User: The target is a DRBM domain-containing protein: MAFKQTKGNMTVEACVFPAPGQMFKGALRVTTTRDSKTLQQITGRGCGRPMRSSDAALELAELEARRILGL
The starting binder is an antibody Fv: VH: EVQLVQSGAEVKKPGSSVKVSCKASGGSILTFLISWVRQAPGQGLEWMGGIDPLFGTTNYAQKFQGRVTITADESTSTAYMELSSLRSEDTAVYYCARVRPRTLAIYSWGQGTLVTVSS VL: NFMLTQPHSVSESPGKTVTISCTRSSGSSGNLQVYWYQQRPGSAPTTVIYRDDNRPSGVPDRFSGSIDSSSNSASLTISGLKTEDEADYYCQSADKSRKIIVFGGGTKLTVL

Structure prediction before any mutation:
Amino acid sequence: MAFKQTKGNMTVEACVFPAPGQMFKGALRVTTTRDSKTLQQITGRGCGRPMRSSDAALELAELEARRILGL
Amino acid sequence: EVQLVQSGAEVKKPGSSVKVSCKASGGSILTFLISWVRQAPGQGLEWMGGIDPLFGTTNYAQKFQGRVTITADESTSTAYMELSSLRSEDTAVYYCARVRPRTLAIYSWGQGTLVTVSS
Amino acid sequence: NFMLTQPHSVSESPGKTVTISCTRSSGSSGNLQVYWYQQRPGSAPTTVIYRDDNRPSGVPDRFSGSIDSSSNSASLTISGLKTEDEADYYCQSADKSRKIIVFGGGTKLTVL
């Protein structure tokens, strides 16, 4: 199960995508809500190095998601 | 690298409580989970429970439910384990351990804290 | 919860290869992932296999781990056995959904 958690007005979801060499790379989808009547801002970004397994890539993504949520 | 430094050894009487600290240095306590594992003399490793300091959520082994309390203080980067109603069979070395959140692998350990329960 | 079963002890001569098994109790669901820890007398455990086949920095490449999903088991293999490898070895797995950690009973490795 992929990490998706909310703290304050920020939600961070860990994702994984295929990468060259039969590798996997983690990514984050960051959603920021400002005022309940405003549009959500969604941004995506890659994180961590490519890994041999999707679980390993998701682990790196979760660590970065936790760092962001802990700010 | 993040290192875990635990409080010193304690001698306790039956029926009392003990609170062991585990300070993370060299990094934030919020990016990983903390588990507490004990080892009685001549025995194997026994998981007691853990905490996710980012969300404050805890999880305890059934054997210790009701007797163990695990907390974390973000401002001091320190986790705590308190064990109540101590008995002689609680005599053990208590370890804190740094746990990766997704895999639940333990990849670093505190130095251990000996707790001796004797009358 | 599930249990992890290890042999109580294993022994082998220096320079040889030893394998320590770790079997998860039947009735468990989900992919098996197992991690290994070495504990020398009087010391805290140290991690020797971080994933089923990976090792942390500083762990010799003669240490390797494997998973056999069909038999619901994992193995730690130590080749080129040295006297310094004499220690207790613990396997560990988890129920990730409940965030429960489970240790095997430990295996005493003797190098004769």
Where do they meet?

Model: The site centres on a helical stretch of the target, with acidic D55, E59 and E62, nonpolar L58, L63 and L69, and basic R66 and R67. Target F3, Q5 and K7 and the loop around R49 to S53 also contribute. Numbering is sequential along each chain and follows no antibody scheme. All structures and binding effects here are predictions, and none comes from a measurement.

User: Can you tell me whether L to P at heavy position 33 improves affinity?

Model: No, predicted affinity drops sharply. Heavy L33, in CDR-H1, only grazes target R66, and the proline candidate has no reliable pose. So slight a contact hardly explains the loss, though proline may distort the backbone supporting the loop.

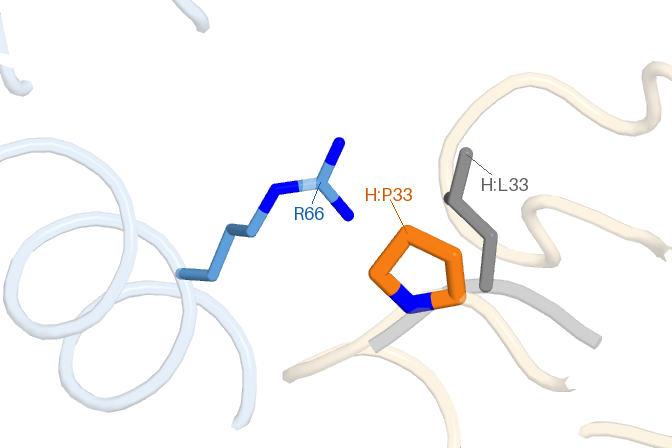
L to P at heavy position 33 near target R66, with the old side chain gray, the new one orange and target residues blue. Throughout, dashed lines are the polar contacts of just the one model drawn; only those that persist from model to model count as bonds in the text.

User: Would the binder bind better or worse after R to W at light position 51?

Model: Worse, by the prediction. Light R51, in CDR-L2, forms a salt bridge with target E59. Tryptophan is bulky and neutral, and the candidate cannot be placed with confidence, so the lost charge pairing is a plausible cause.

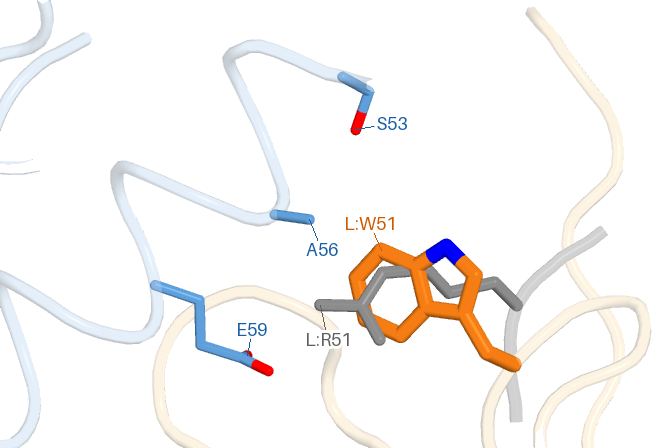
R to W at light position 51, with target S53, A56 and E59.

User: Does K to Y at light position 96 weaken binding?

Model: Yes, it is predicted to. Light K96, in CDR-L3, has no consistent target contact in the starting design, and the tyrosine candidate's pose is uncertain. The contacts don't explain this result.

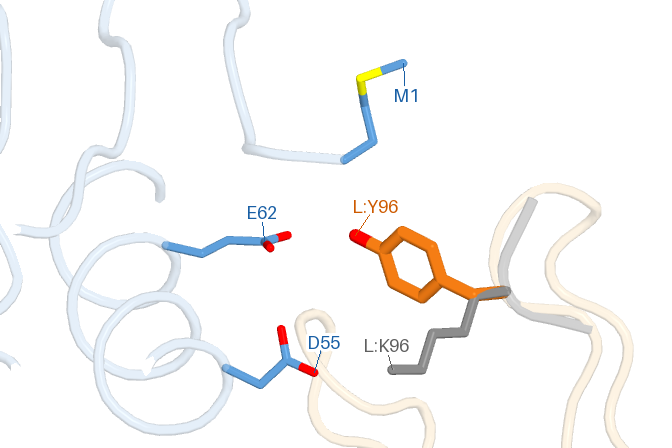
K to Y at light position 96, overlaid on the earlier pose with target M1, D55 and E62.

User: Does N to R at light position 54 improve affinity?

Model: No, computed affinity is steady. Light N54, in CDR-L2, hydrogen-bonds to target R52, whereas arginine sits near the like charge of target R49. Other changes may compensate: heavy F32 meets target L63, heavy T103 hydrogen-bonds to target E59, and light K99 is no longer close to target R66. The starting design remains the template, the best so far against which each candidate is judged.

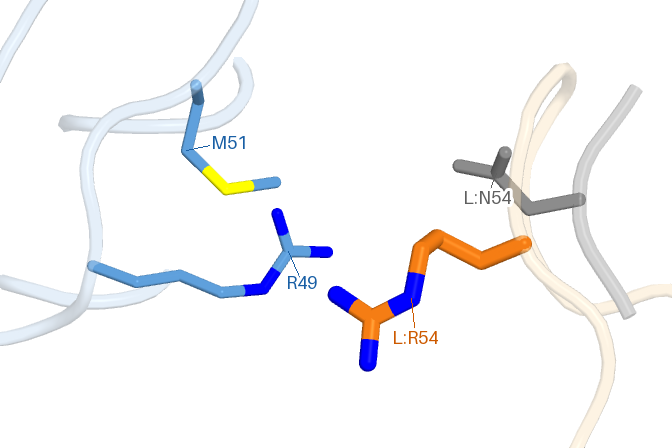
N to R at light position 54, with the old binder overlaid on the new pose near target R49 and M51.

User: Is binding better or worse with L to D at heavy position 33?

Model: Much worse in the prediction, with no dependable pose. Since the leucine only brushes target R66, yet neither proline nor aspartate can replace it, I suspect it helps hold the binder's own loops in shape.

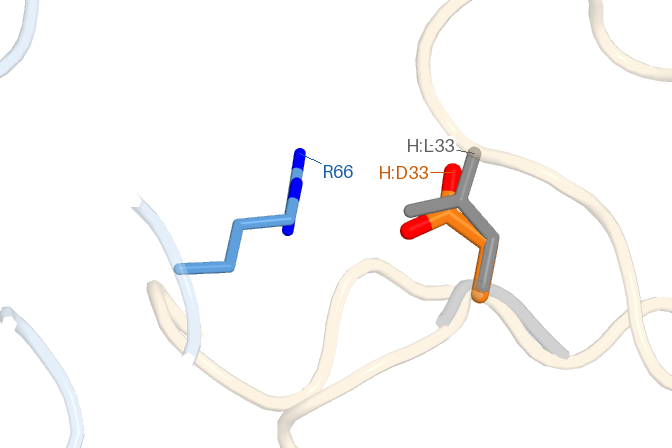
L to D at heavy position 33, overlaid on the earlier pose with target R66.

User: Does D to T at heavy position 52 weaken binding?

Model: Yes, modelled binding is far weaker. Heavy D52, in CDR-H2, makes a salt bridge with target R66. Threonine has no charge to offer that arginine, which may be why no convincing complex emerges.

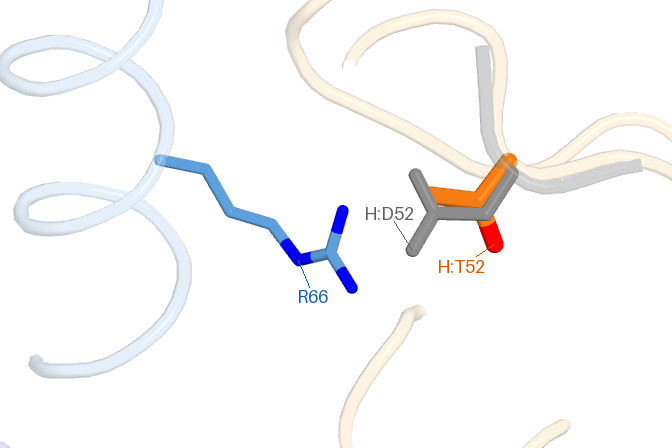
D to T at heavy position 52, overlaid on the earlier pose with target R66.

User: Would L to Q at heavy position 54 raise affinity?

Model: No, expected affinity falls steeply. Heavy L54, in CDR-H2, rests against target K7, R66 and L69, while the glutamine candidate has no settled pose. Lysine and arginine have long hydrocarbon stems, so together with target L69 they probably offer a surface that suits a nonpolar partner.

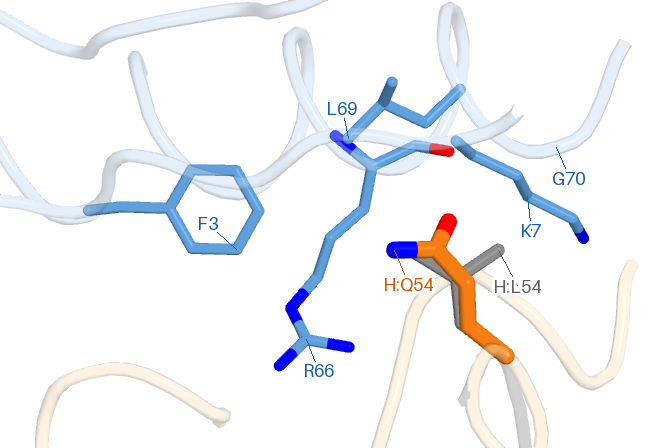
L to Q at heavy position 54, overlaid on the earlier pose with target K7, R66 and L69.

User: Would it bind better or worse after P to K at heavy position 101?

Model: Far worse, as computed. Heavy P101, in CDR-H3, lies against target L63 and R66, and with lysine the placement becomes unreliable. Lysine may both loosen the loop and bring a positive charge too near target R66.

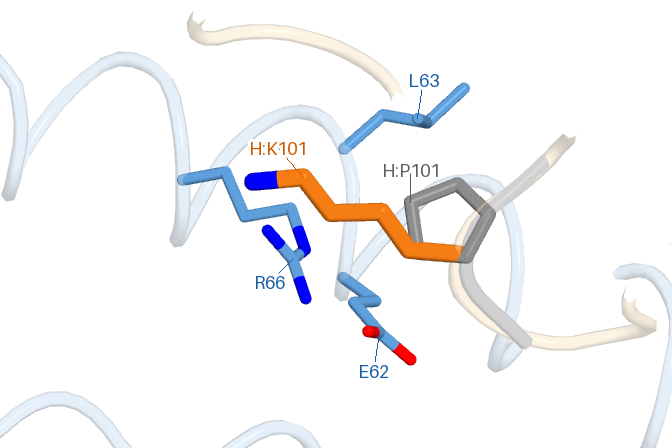
P to K at heavy position 101, overlaid on the earlier pose with target E62, L63 and R66.

User: Does L to W at heavy position 54 weaken binding?

Model: No, it strengthens predicted binding. Where leucine contacts target K7, R66 and L69, tryptophan covers target F3, Q5 and L69 and hydrogen-bonds to Q5. Its broad ring seems to preserve nonpolar contact while adding a polar one.

Elsewhere, heavy L30 trades contact with target G70 for a backbone hydrogen bond to target R66, which heavy T31 now also touches. Heavy P101 exchanges contact with target R66 for target E59, and heavy R100 loses its salt bridge to that glutamate. This candidate becomes the template.

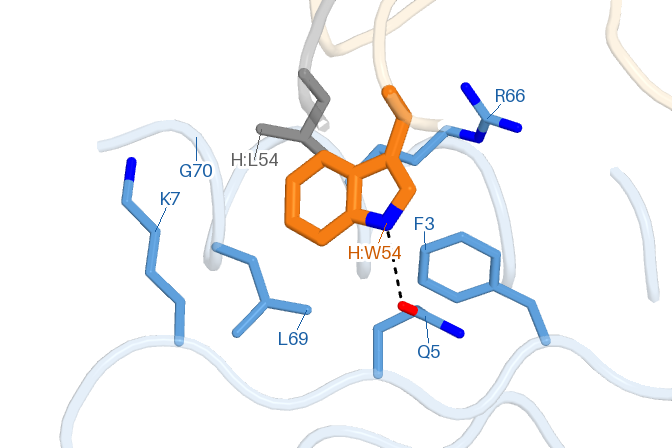
L to W at heavy position 54, with target F3, Q5, K7, R66 and L69.

User: Can you tell me whether L to M at heavy position 30 improves affinity?

Model: No, modelled affinity holds about level. Heavy L30, in CDR-H1, has a backbone hydrogen bond to target R66, while methionine only skims that residue. The side chain apparently matters little between these two, and the template keeps leucine.

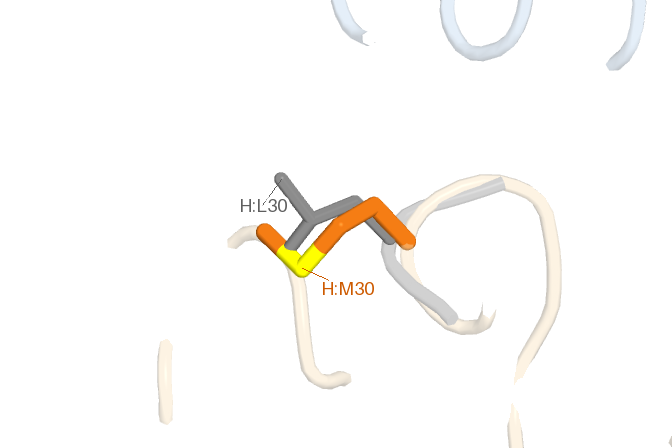
L to M at heavy position 30, with no target residue near enough to draw.

User: Better or worse with D to N at heavy position 52?

Model: Far worse, the prediction says, and no trustworthy pose results. Asparagine has nearly the shape of aspartate but cannot form its salt bridge with target R66, which suggests that the charge matters.

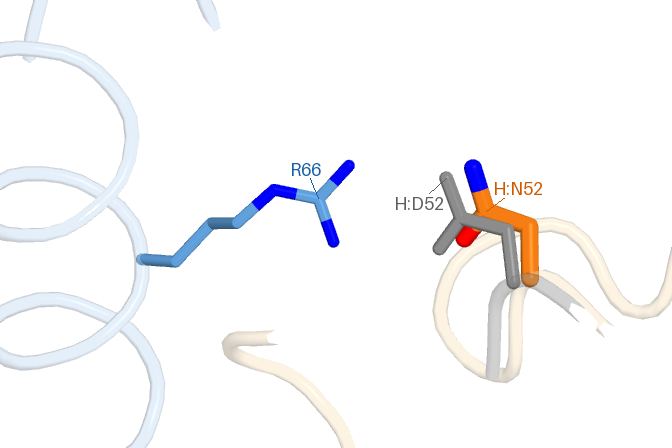
D to N at heavy position 52, overlaid on the earlier pose with target R66.

User: Does T to D at heavy position 31 weaken binding?

Model: Yes, computed binding weakens greatly. Heavy T31, in CDR-H1, sits against target R66 and R67. An acid might seem suited to those arginines, yet the candidate has no clear pose. The contacts leave this unexplained, although stripping water from a charged group can be costly.

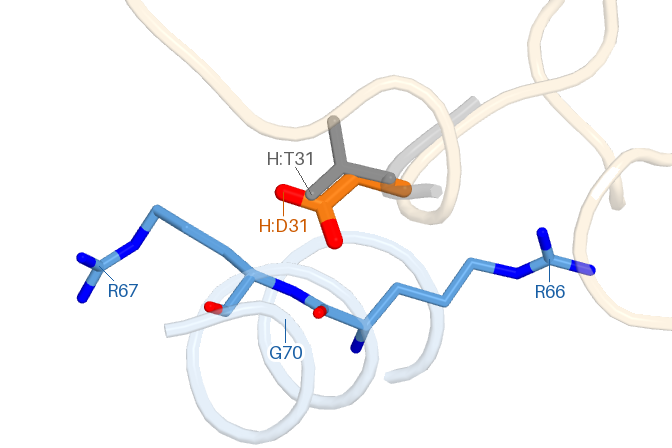
T to D at heavy position 31, overlaid on the earlier pose with target R66, R67 and G70.

User: Does D to E at heavy position 52 improve affinity?

Model: No, predicted affinity drops a long way, and the pose is unresolved. Glutamate keeps the charge but is one carbon longer. Taken with threonine and asparagine, this implies that the salt bridge to target R66 needs both the charge and the short reach of aspartate.

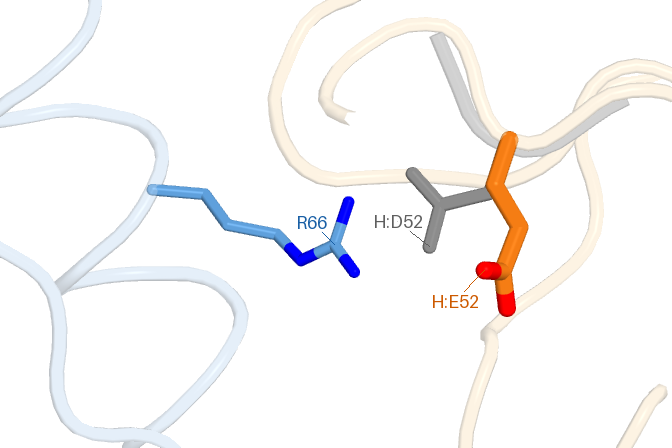
D to E at heavy position 52, overlaid on the earlier pose with target R66.

User: Would binding be better or worse after R to Q at heavy position 102?

Model: Much worse, as modelled. Heavy R102, in CDR-H3, forms salt bridges with target D55 and E62 and lies along target L58 and E59. It also hydrogen-bonds to the backbone of target M1 and, through its own backbone, to target E59. Shorter, neutral glutamine probably cannot span this acidic patch, and the candidate lacks a credible pose.

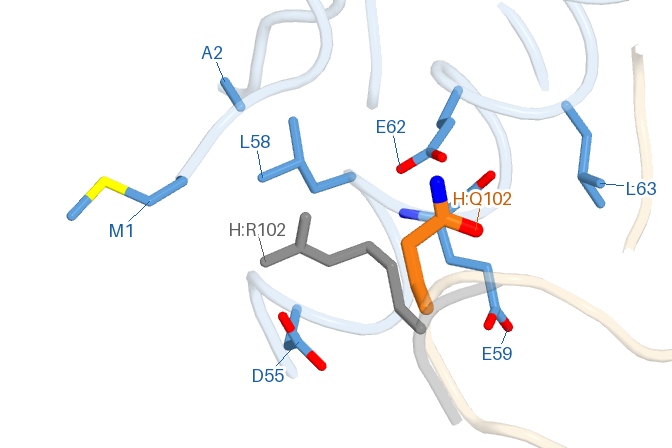
R to Q at heavy position 102, overlaid on the earlier pose with target M1, D55, L58, E59 and E62.

User: Does F to Y at heavy position 32 weaken binding?

Model: No, predicted binding is far stronger. Heavy F32, in CDR-H1, makes only a glancing contact with target R66, whereas tyrosine settles against target L63. Heavy T31 also reaches that leucine, and heavy W54 gains contact with target K7. The new hydroxyl shows no hydrogen bond to the target, so the benefit may come from a closer fit around target L63. This is now the template.

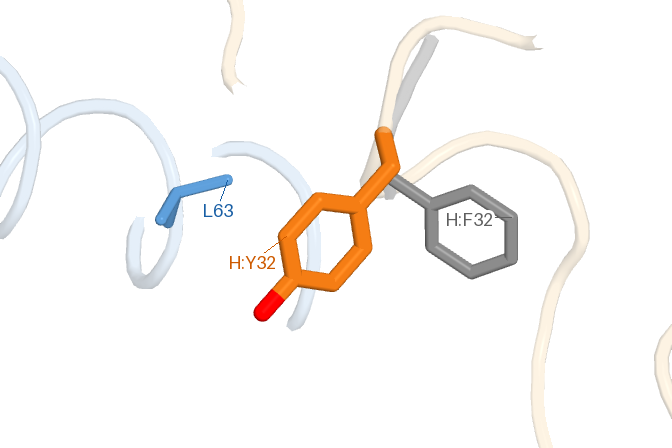
F to Y at heavy position 32, with target L63.

User: Would R to G at heavy position 100 improve affinity?

Model: Yes, computed affinity improves. In the template, heavy R100 of CDR-H3 leans on target E59 without a salt bridge. Glycine hardly reaches that glutamate, but heavy Y107 now contacts it and hydrogen-bonds to it, perhaps because removing the long side chain makes room. Heavy W54 exchanges target K7 for R66, and heavy R102 loses its salt bridge to target D55. The glycine joins the template.

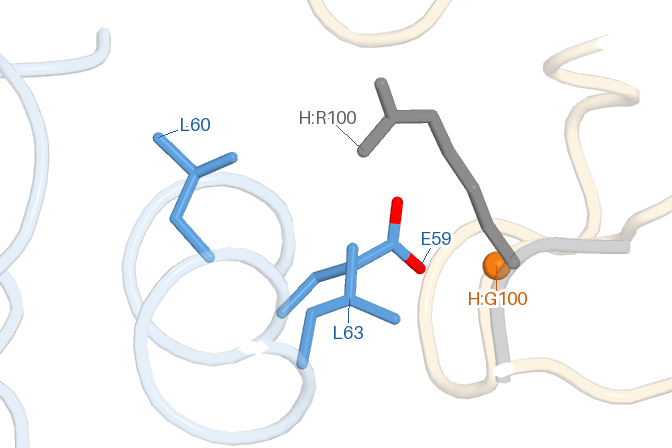
R to G at heavy position 100, with target E59, L60 and L63.

User: Is binding better or worse after N to I at light position 54?

Model: Neither, it is expected to be similar. Light N54 now hydrogen-bonds to target R49, and isoleucine instead rests on target M51. A polar contact seems to be traded evenly for a nonpolar one, and the template is unchanged.

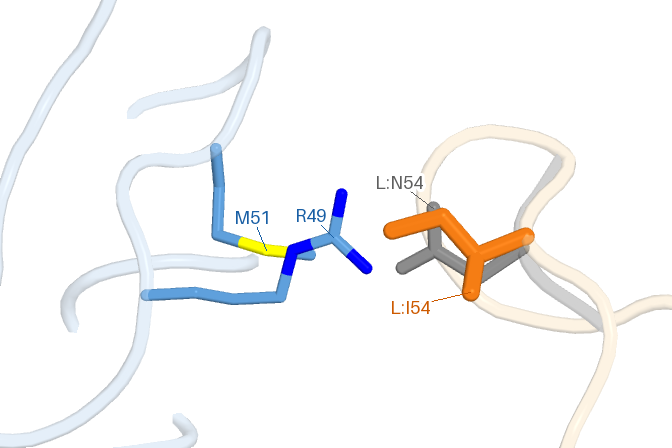
N to I at light position 54, with target R49 and M51.

User: Does W to N at heavy position 54 weaken binding?

Model: Yes, in the prediction it does. Asparagine keeps a hydrogen bond to target Q5 but gives up the ring's packing against target F3, Q5, R66 and L69. Heavy L30 gains contact with target L71, and heavy T31 hydrogen-bonds to that residue's backbone while leaving target L63. The bond to target Q5 appears to be no substitute for a large nonpolar surface, and tryptophan stays.

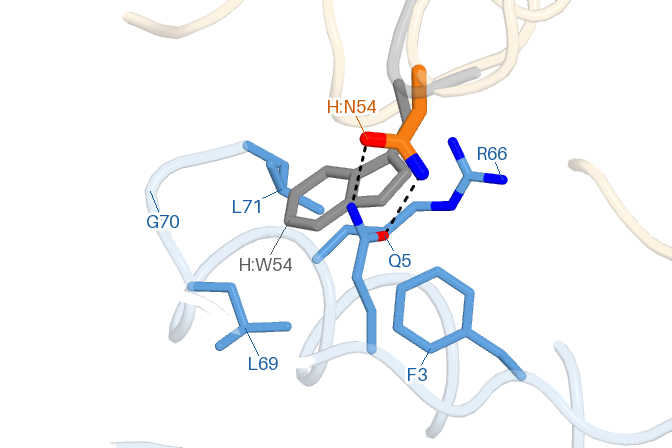
W to N at heavy position 54, with target F3, Q5, R66, L69 and L71.

User: Which design is best overall?

Model: It carries three heavy-chain substitutions: L to W at position 54, F to Y at position 32 and R to G at position 100. It has a confidently modelled interface and is predicted to bind far better than the start.
Its sequence is: VH: EVQLVQSGAEVKKPGSSVKVSCKASGGSILTYLISWVRQAPGQGLEWMGGIDPWFGTTNYAQKFQGRVTITADESTSTAYMELSSLRSEDTAVYYCARVGPRTLAIYSWGQGTLVTVSS VL: NFMLTQPHSVSESPGKTVTISCTRSSGSSGNLQVYWYQQRPGSAPTTVIYRDDNRPSGVPDRFSGSIDSSSNSASLTISGLKTEDEADYYCQSADKSRKIIVFGGGTKLTVL

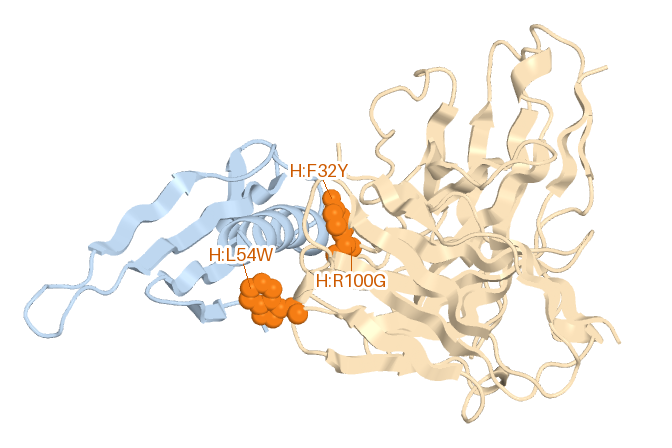
The whole final complex, with the target pale blue, the binder pale orange and side chains that differ from the start as orange spheres.

User: What does this target want from a binder?

Model: The predictions favor an interface led by the heavy loops, with precisely placed charges: aspartate at heavy 52 for target R66, and arginine at heavy 102 for the acidic patch around target E59 and E62. They also favor broad packing, with tryptophan at heavy 54 across target F3, Q5, R66 and L69, and heavy T31, Y32 and P101 around target L63. Glycine at heavy 100 is preferred to arginine, apparently letting heavy Y107 reach target E59.

They argue for keeping heavy L33, light R51 and light K96, while heavy 30 and light 54 tolerate the substitutions tried. The changes to avoid, by these predictions, are neutralizing or lengthening heavy D52, neutralizing heavy R102, and putting polar amides at heavy 54, aspartate at heavy 31 or 33, proline at heavy 33, or lysine at heavy 101.